User: A tyrosine on a helix stands out at this site on the leucine-responsive regulatory protein. How does my 67-residue minibinder meet it?

Target: MAAALDDVDHAIIELLRADGRMSIRAVAAQAHISRANAYARLDRLRGQGVIRGFTAVIDHEKYGKGLAAYVSVRIEQHSWERFRDYLRDIPEVDHAALVSGDVDLLLLVRVADAAALRTFVLERLQRIPEVRSTQTMFILDEPTLQGPR

Starting binder: PNLPELAGSREGREAVARLFYEAIESGAEDIDAEFERALGYLASSADAEEAEDLLERIFREDWNRRQ

Advisor: All structures here are modelled, so every effect on binding is a prediction rather than a measurement. That tyrosine is target Y39, and all three binder helices reach it: F20 and I24 from the first, F35 from the second, and F59 from the third. Nearby, binder D32 hydrogen-bonds to target S34, while binder W63 rests against target R46, I51 and F54.

User: Should the D32T+E49Y+E52Y mutant be considered a downgrade from this parent sequence?

Advisor: Yes, a large predicted downgrade. The substitutions replace the aspartate bonded to target S34 and two third-helix glutamates, of which E52 forms salt bridges with target R25 and R35. The mutant has no reliable placement, so its contacts are unknown and no single substitution can be blamed.

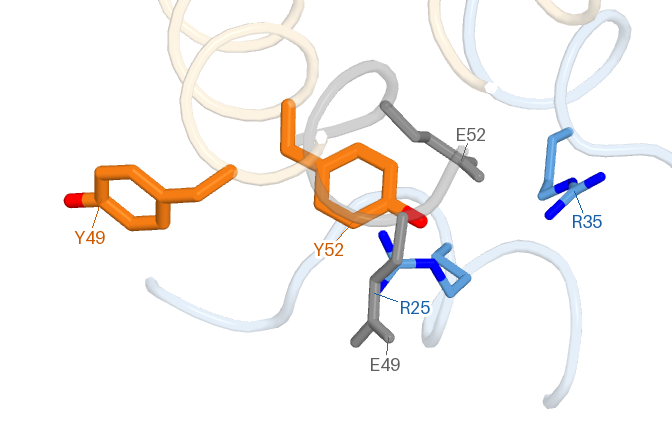
E52Y and E49Y are overlaid on the parent's pose near target R25 and R35, with old side chains gray, new ones orange and target residues blue. The close-ups each come from a single predicted structure, whose polar contacts are dashed; the discussion ignores those that don't recur across predictions.

User: Is A38L+R60W a weaker or stronger partner for the target?

Advisor: Stronger, the predictions suggest, and it becomes the parent sequence. On the binder's third helix, R60 hydrogen-bonds to the backbone of target G20 and M22, whereas W60 lies against target I24 and F54. Covering those hydrophobic residues with a broad ring plausibly helps. Binder E36 also gains a salt bridge to target R35, and A38L may contribute despite making no lasting contact.

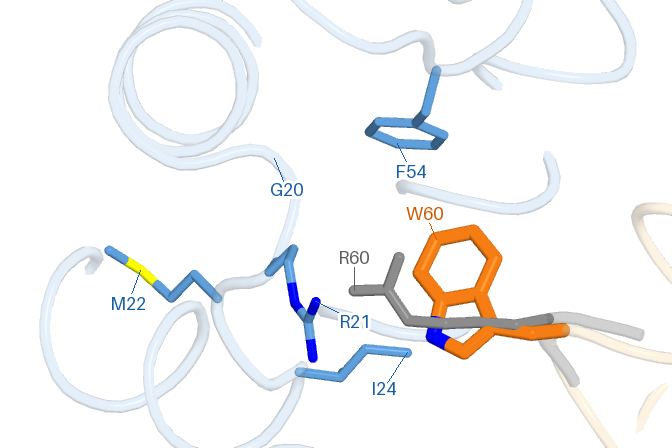
R60W is shown with target G20, R21, M22, I24 and F54.

User: Does D32Y+Q67W reduce the binder's affinity?

Advisor: Yes, predicted affinity falls sharply, and the binder's position becomes uncertain. In the parent, D32 bonds to target S34, while the terminal Q67 only grazes target R46 and R52. A bulky tyrosine may fit poorly at that small polar contact, though the tryptophan could also be responsible.

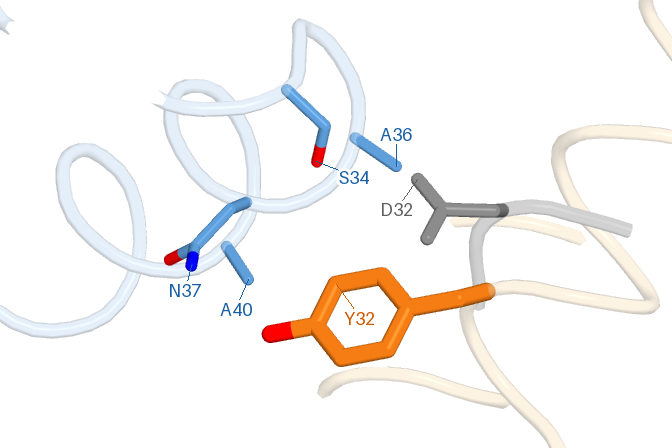
D32Y is shown with target S34, A36, N37 and A40.

User: Does E52Q+Q67K hurt binding?

Advisor: Yes, it badly hurts modelled binding. Binder E52 lies against target R25 and R35 and pairs with the latter's charge. The substitutions remove a negative charge and add a positive one near target arginines, which may be unfavorable together, but there is no dependable complex to inspect.

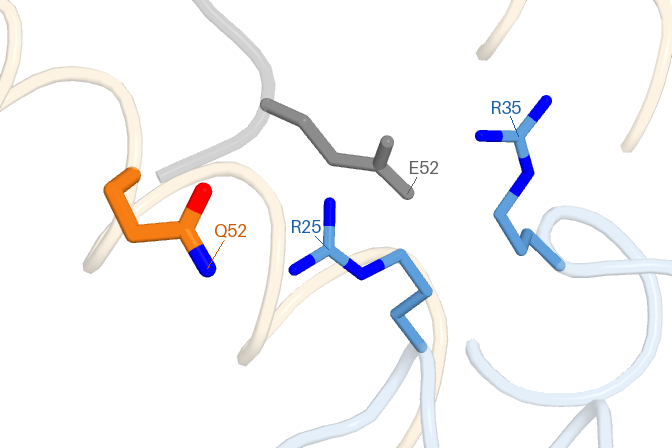
E52Q is overlaid on the parent's pose beside target R25 and R35.

User: Is G12A+E52M+D53E a downgrade?

Advisor: No, a predicted upgrade, and all three substitutions carry forward. Binder M52 keeps contact with target R35, while binder E49 takes over the salt bridge, so the arginine may benefit from both a nonpolar neighbor and a charged partner. Binder E53 just brushes target R25, and A12 makes no regular contact. Binder I24 shifts from target A40 toward Y39 and D43, while binder F20 leaves target Y39 and binder F35 leaves target R35. The credit cannot be divided.

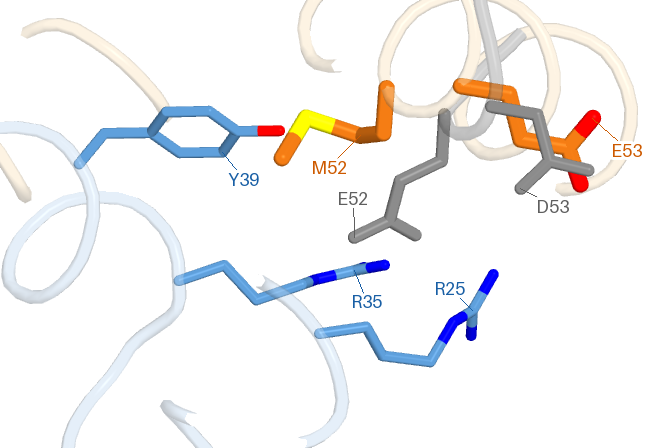
E52M and D53E are shown with target R25, R35 and Y39.

User: Does Y21L+E25L+N64D make a weaker or stronger partner?

Advisor: Weaker, by prediction. On the binder's first helix, E25 scarcely reaches target D43, whereas L25 sits against target Y39, A40 and D43. Binder positions 21 and 64 stay out of steady contact. Although binder F35 and E36 gain interactions, binder I24 loses target Y39 and D43, and E49 loses its bridge. The leucine may be displacing useful packing.

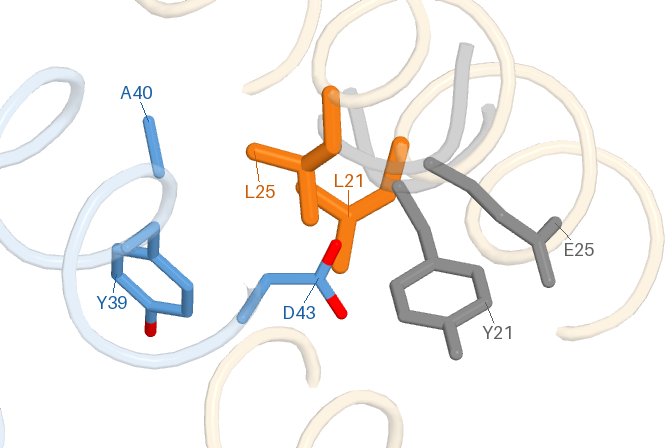
E25L and Y21L are shown with target Y39, A40 and D43.

User: Does A7S+R18E lower affinity?

Advisor: Yes, computed affinity drops greatly, with no trustworthy bound arrangement. Neither A7, in a binder loop, nor R18, in its first helix, consistently touches the target in the parent, so the contacts do not explain this.

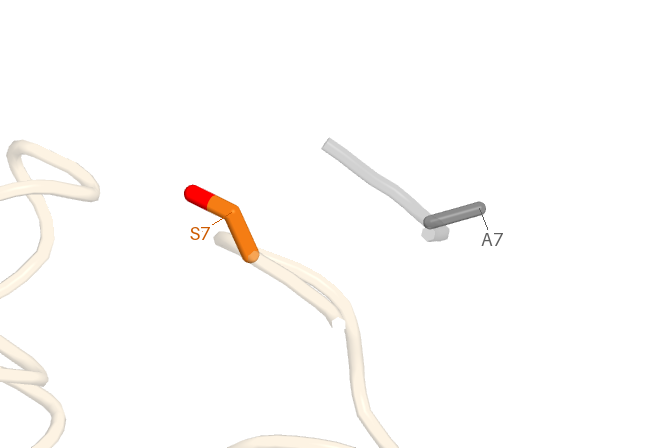
A7S is overlaid on the parent's pose, with no target residue close enough to draw.

User: Does R18E+E36D harm binding?

Advisor: Yes, severe harm is predicted, and again the binder cannot be placed reliably. Neither binder residue holds a steady target contact in the current parent. R18E is shared with the previous mutant, suggesting that the charge reversal may disturb the binder itself, though it is not tested alone.

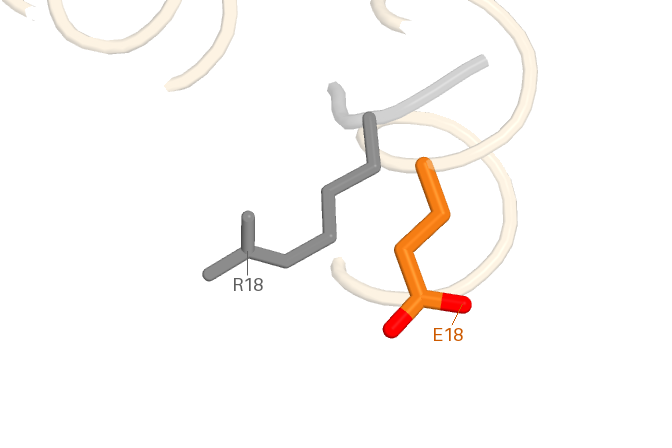
R18E is overlaid on the parent's pose, with no target residue within drawing range.

User: Should F20M+E36D count as a downgrade?

Advisor: No, it is a modelled upgrade and the new parent sequence. Neither position has a lasting target contact before or after, but binder F35 gains packing against target Y39, perhaps through a small adjustment between helices. E36D is tolerated here, which adds to the suspicion on R18E.

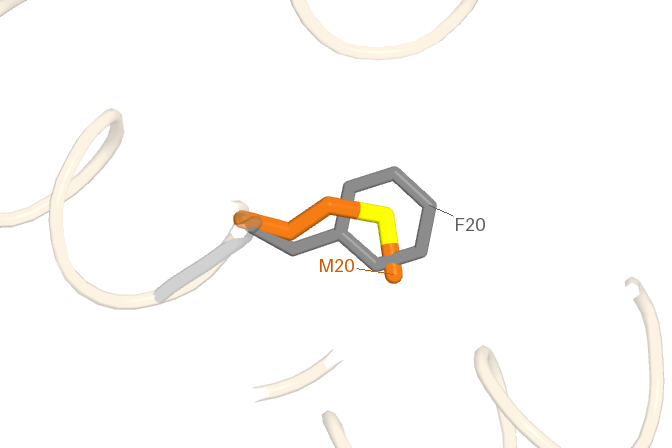
F20M is shown, with no target residue near enough to include.

User: Is E14I+E25L a weaker or stronger partner?

Advisor: Much weaker, it appears from the predictions. Binder position 14 stays off the interface, while L25 turns a glancing contact with target D43 into packing. Binder E56 and R66 gain polar interactions, but binder D62 approaches the like-charged target D43. As in the earlier E25L mutant, binder I24 loses its packing and E49 its bridge, so this leucine may cost more than it adds.

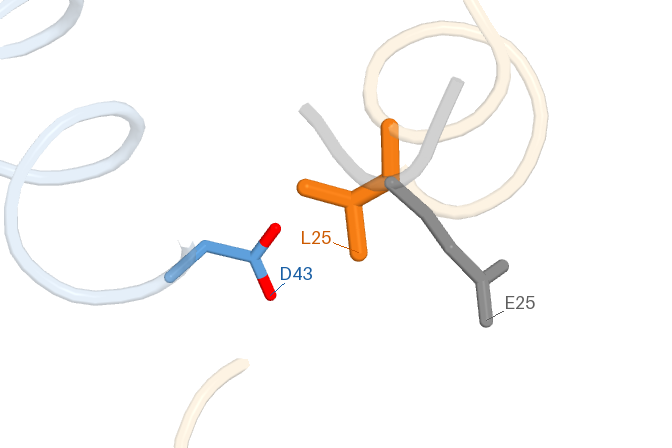
E25L is shown beside target D43.

User: Does E49D+F59Y reduce affinity?

Advisor: Yes, expected affinity falls steeply, and no convincing complex emerges. In the parent, E49 pairs with target R35, and F59 nestles among target I24, Y39, L42 and D43. Aspartate shortens the acid's reach, and tyrosine brings a hydroxyl into a largely nonpolar pocket; either could be costly.

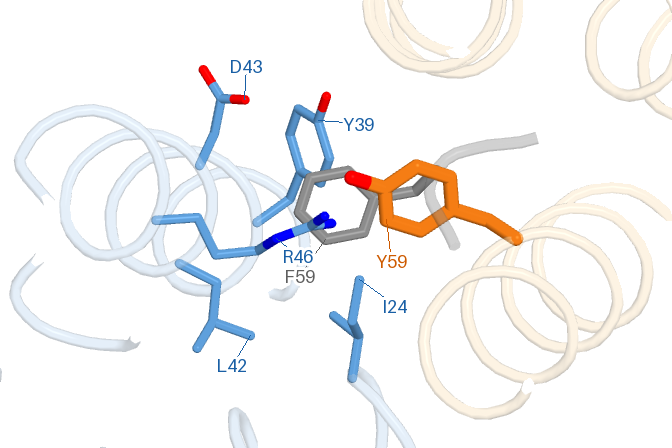
F59Y is shown with target I24, Y39, L42, D43 and R46.

User: Does I31L+D32N hurt binding?

Advisor: Yes, predicted binding suffers greatly, leaving the pose unresolved. These second-helix residues meet target A36 and S34, respectively, in the parent. Asparagine can still hydrogen-bond, so the aspartate's charge may matter, consistent with the D32T and D32Y mutants. Leucine's different branching is another possible cause.

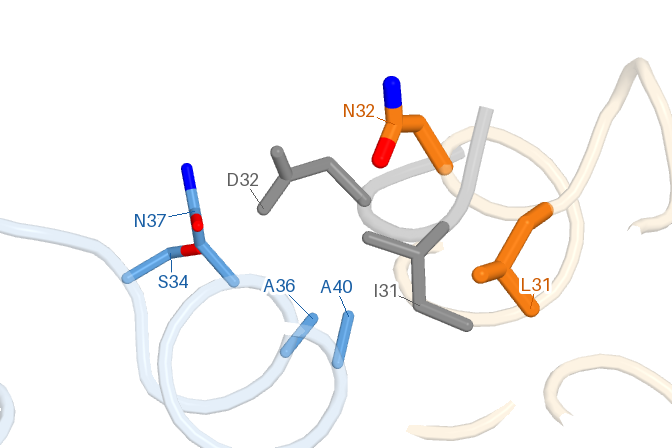
D32N and I31L are overlaid on the parent's pose near target S34, A36, N37 and A40.

User: Is F35Q+W60F a step down from the parent sequence?

Advisor: Yes, a long step down in the predictions. Binder F35 covers target A36 and Y39, and binder W60 covers target I24 and F54. Making one polar and the other smaller probably weakens both hydrophobic patches, although the mutant's placement is too uncertain to show it.

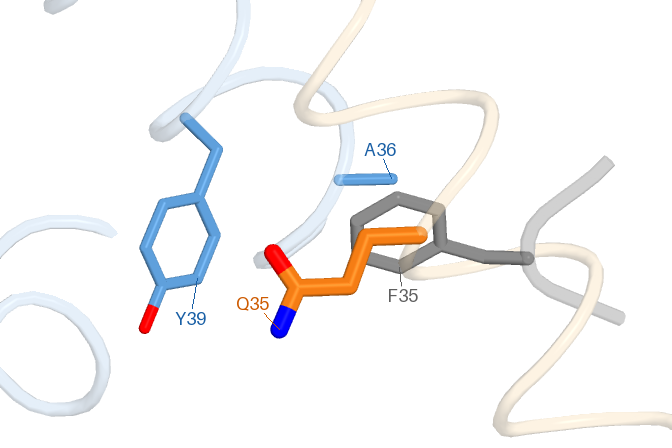
F35Q is overlaid on the parent's pose beside target A36 and Y39.

User: Is E5G+A12G+Y21L a weaker or stronger partner?

Advisor: Far weaker, as modelled. None of these binder positions steadily contacts the target in the parent, and L21 merely skims target Y39. Among other shifts, binder I31 leaves target A36, E49 loses its bridge, and binder E25 nears the like-charged target D43. The glycines may loosen the binder, particularly G12 within its first helix.

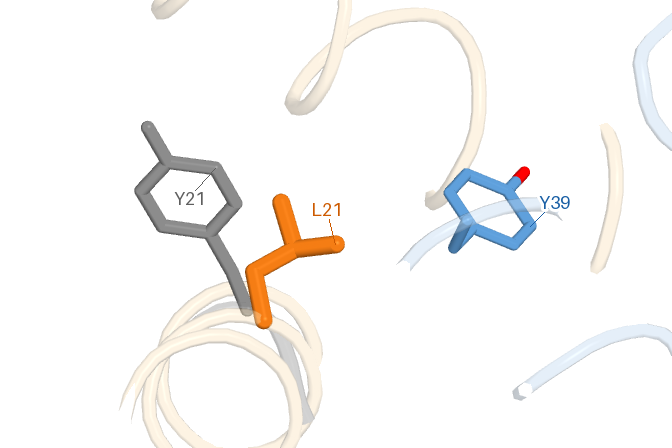
Y21L is shown beside target Y39.

User: Does L55V+F59I reduce affinity?

Advisor: Yes, it greatly reduces computed affinity. On the binder's third helix, V55 touches target Y39 as leucine does. Binder I59 keeps target I24 and Y39 but no longer reaches L42 or D43, and the backbone hydrogen bond to target Y39 passes from binder E56 to M52. The smaller side chains probably underfill the site, and both are less suited to a helix.

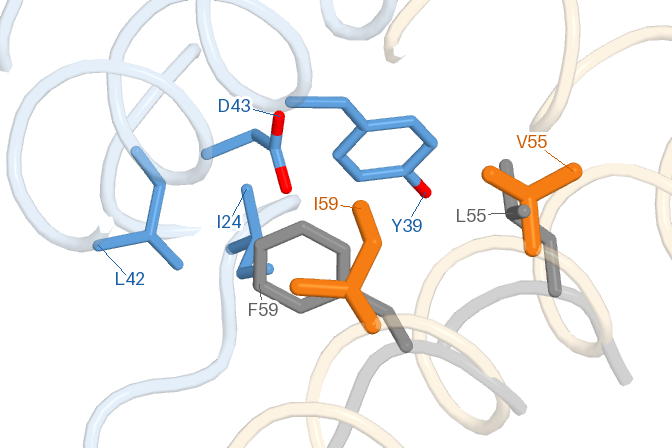
F59I and L55V are shown with target I24, Y39, L42 and D43.

User: Does P4R+M52E hurt binding?

Advisor: Yes, the predicted damage is large. Binder E52 regains its salt bridge to target R35, but E49 loses its own, and gains by binder I24, F35 and R66 do not compensate. Methionine at 52 with the bridge from 49 may be the better arrangement. However, P4R, in a binder loop without steady target contact, could act indirectly.

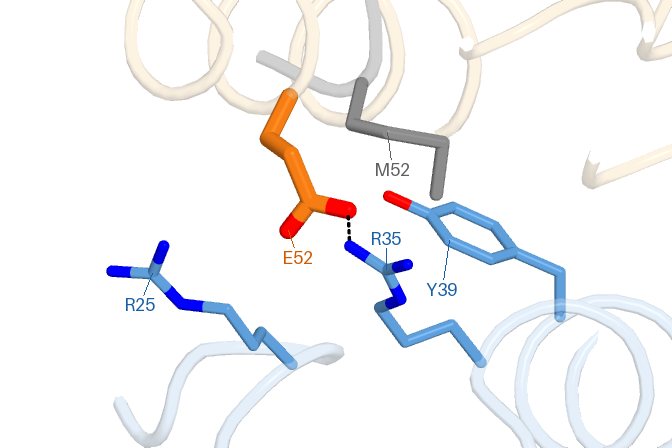
M52E is shown with target R25, R35 and Y39.

User: Should F59V+Q67F be considered a downgrade?

Advisor: Yes, a major predicted downgrade, with no settled pose. Valine is probably too small for the pocket that binder F59 fills, echoing the isoleucine mutant. Binder Q67 hydrogen-bonds to the backbone of target R52 in this parent, which a phenylalanine side chain cannot do.

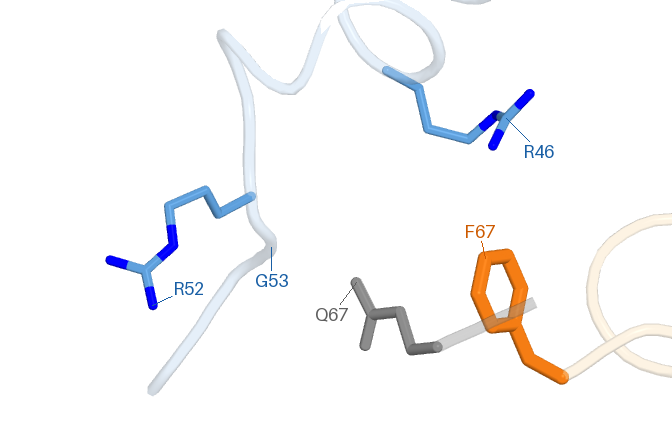
Q67F is overlaid on the parent's pose near target R46, R52 and G53.

User: Does E49S+W63H impair binding?

Advisor: Yes, modelled binding is much poorer, and the mutant's contacts cannot be assigned. Serine cannot replace binder E49's salt bridge to target R35. Histidine is smaller and more polar than binder W63, which spans target L42, R46, I51 and F54. Either loss could explain the result.

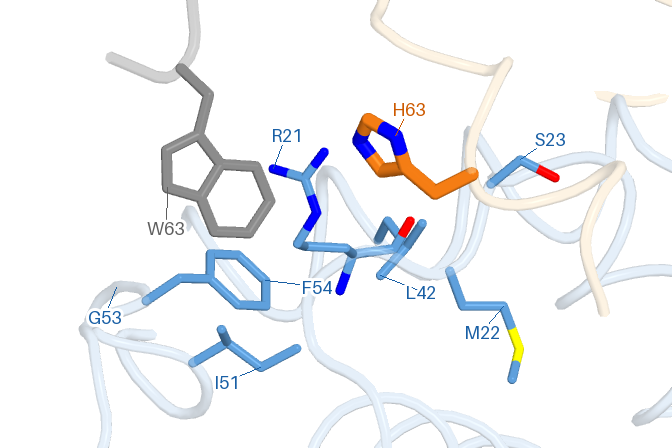
W63H is overlaid on the parent's pose among target residues including L42, I51, G53 and F54.

User: Which design is best overall?

Advisor: The one carrying G12A+F20M+E36D+A38L+E52M+D53E+R60W. It is predicted to be far better than the start, and its interface is modelled with confidence.

Final binder: PNLPELAGSREAREAVARLMYEAIESGAEDIDAEFDRLLGYLASSADAEEAMELLERIFWEDWNRRQ

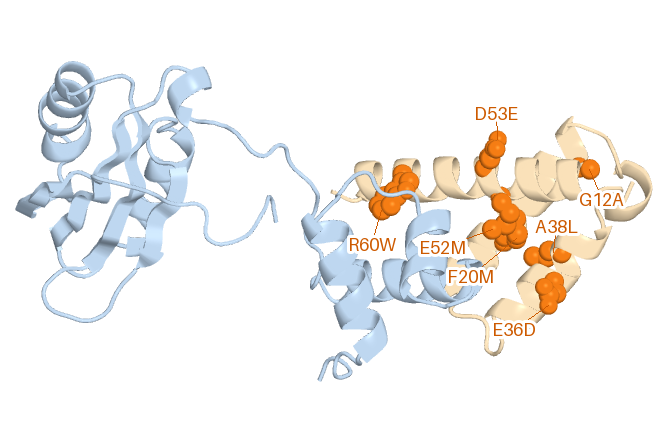
The final complex is shown with the target pale blue, the binder pale orange and side chains that differ from the start as orange spheres.

User: What does this target want from a binder?

Advisor: The predictions favor large aromatic side chains along the binder's third helix: F59 among target I24, Y39 and L42, W60 over target I24 and F54, and W63 against target L42, R46, I51 and F54. Hydrophobic binder residues I24, F35 and L55 surround target Y39, and binder I31 covers target A36.

Around that core, they favor well-placed polar groups: binder D32 for target S34, binder E56 for the backbone of target I24, and binder Q67 for the backbone of target R52. Target R35 appears best served by a glutamate at binder position 49, with methionine alongside at 52.

Because the substitutions come in groups, these individual preferences remain inferences. The predictions discourage shrinking the aromatics or making them more polar, replacing binder D32 or E49, and adding contacts, as with E25L, at the expense of existing ones. Even away from the interface, they argue for caution with added glycines or a reversed charge at binder R18.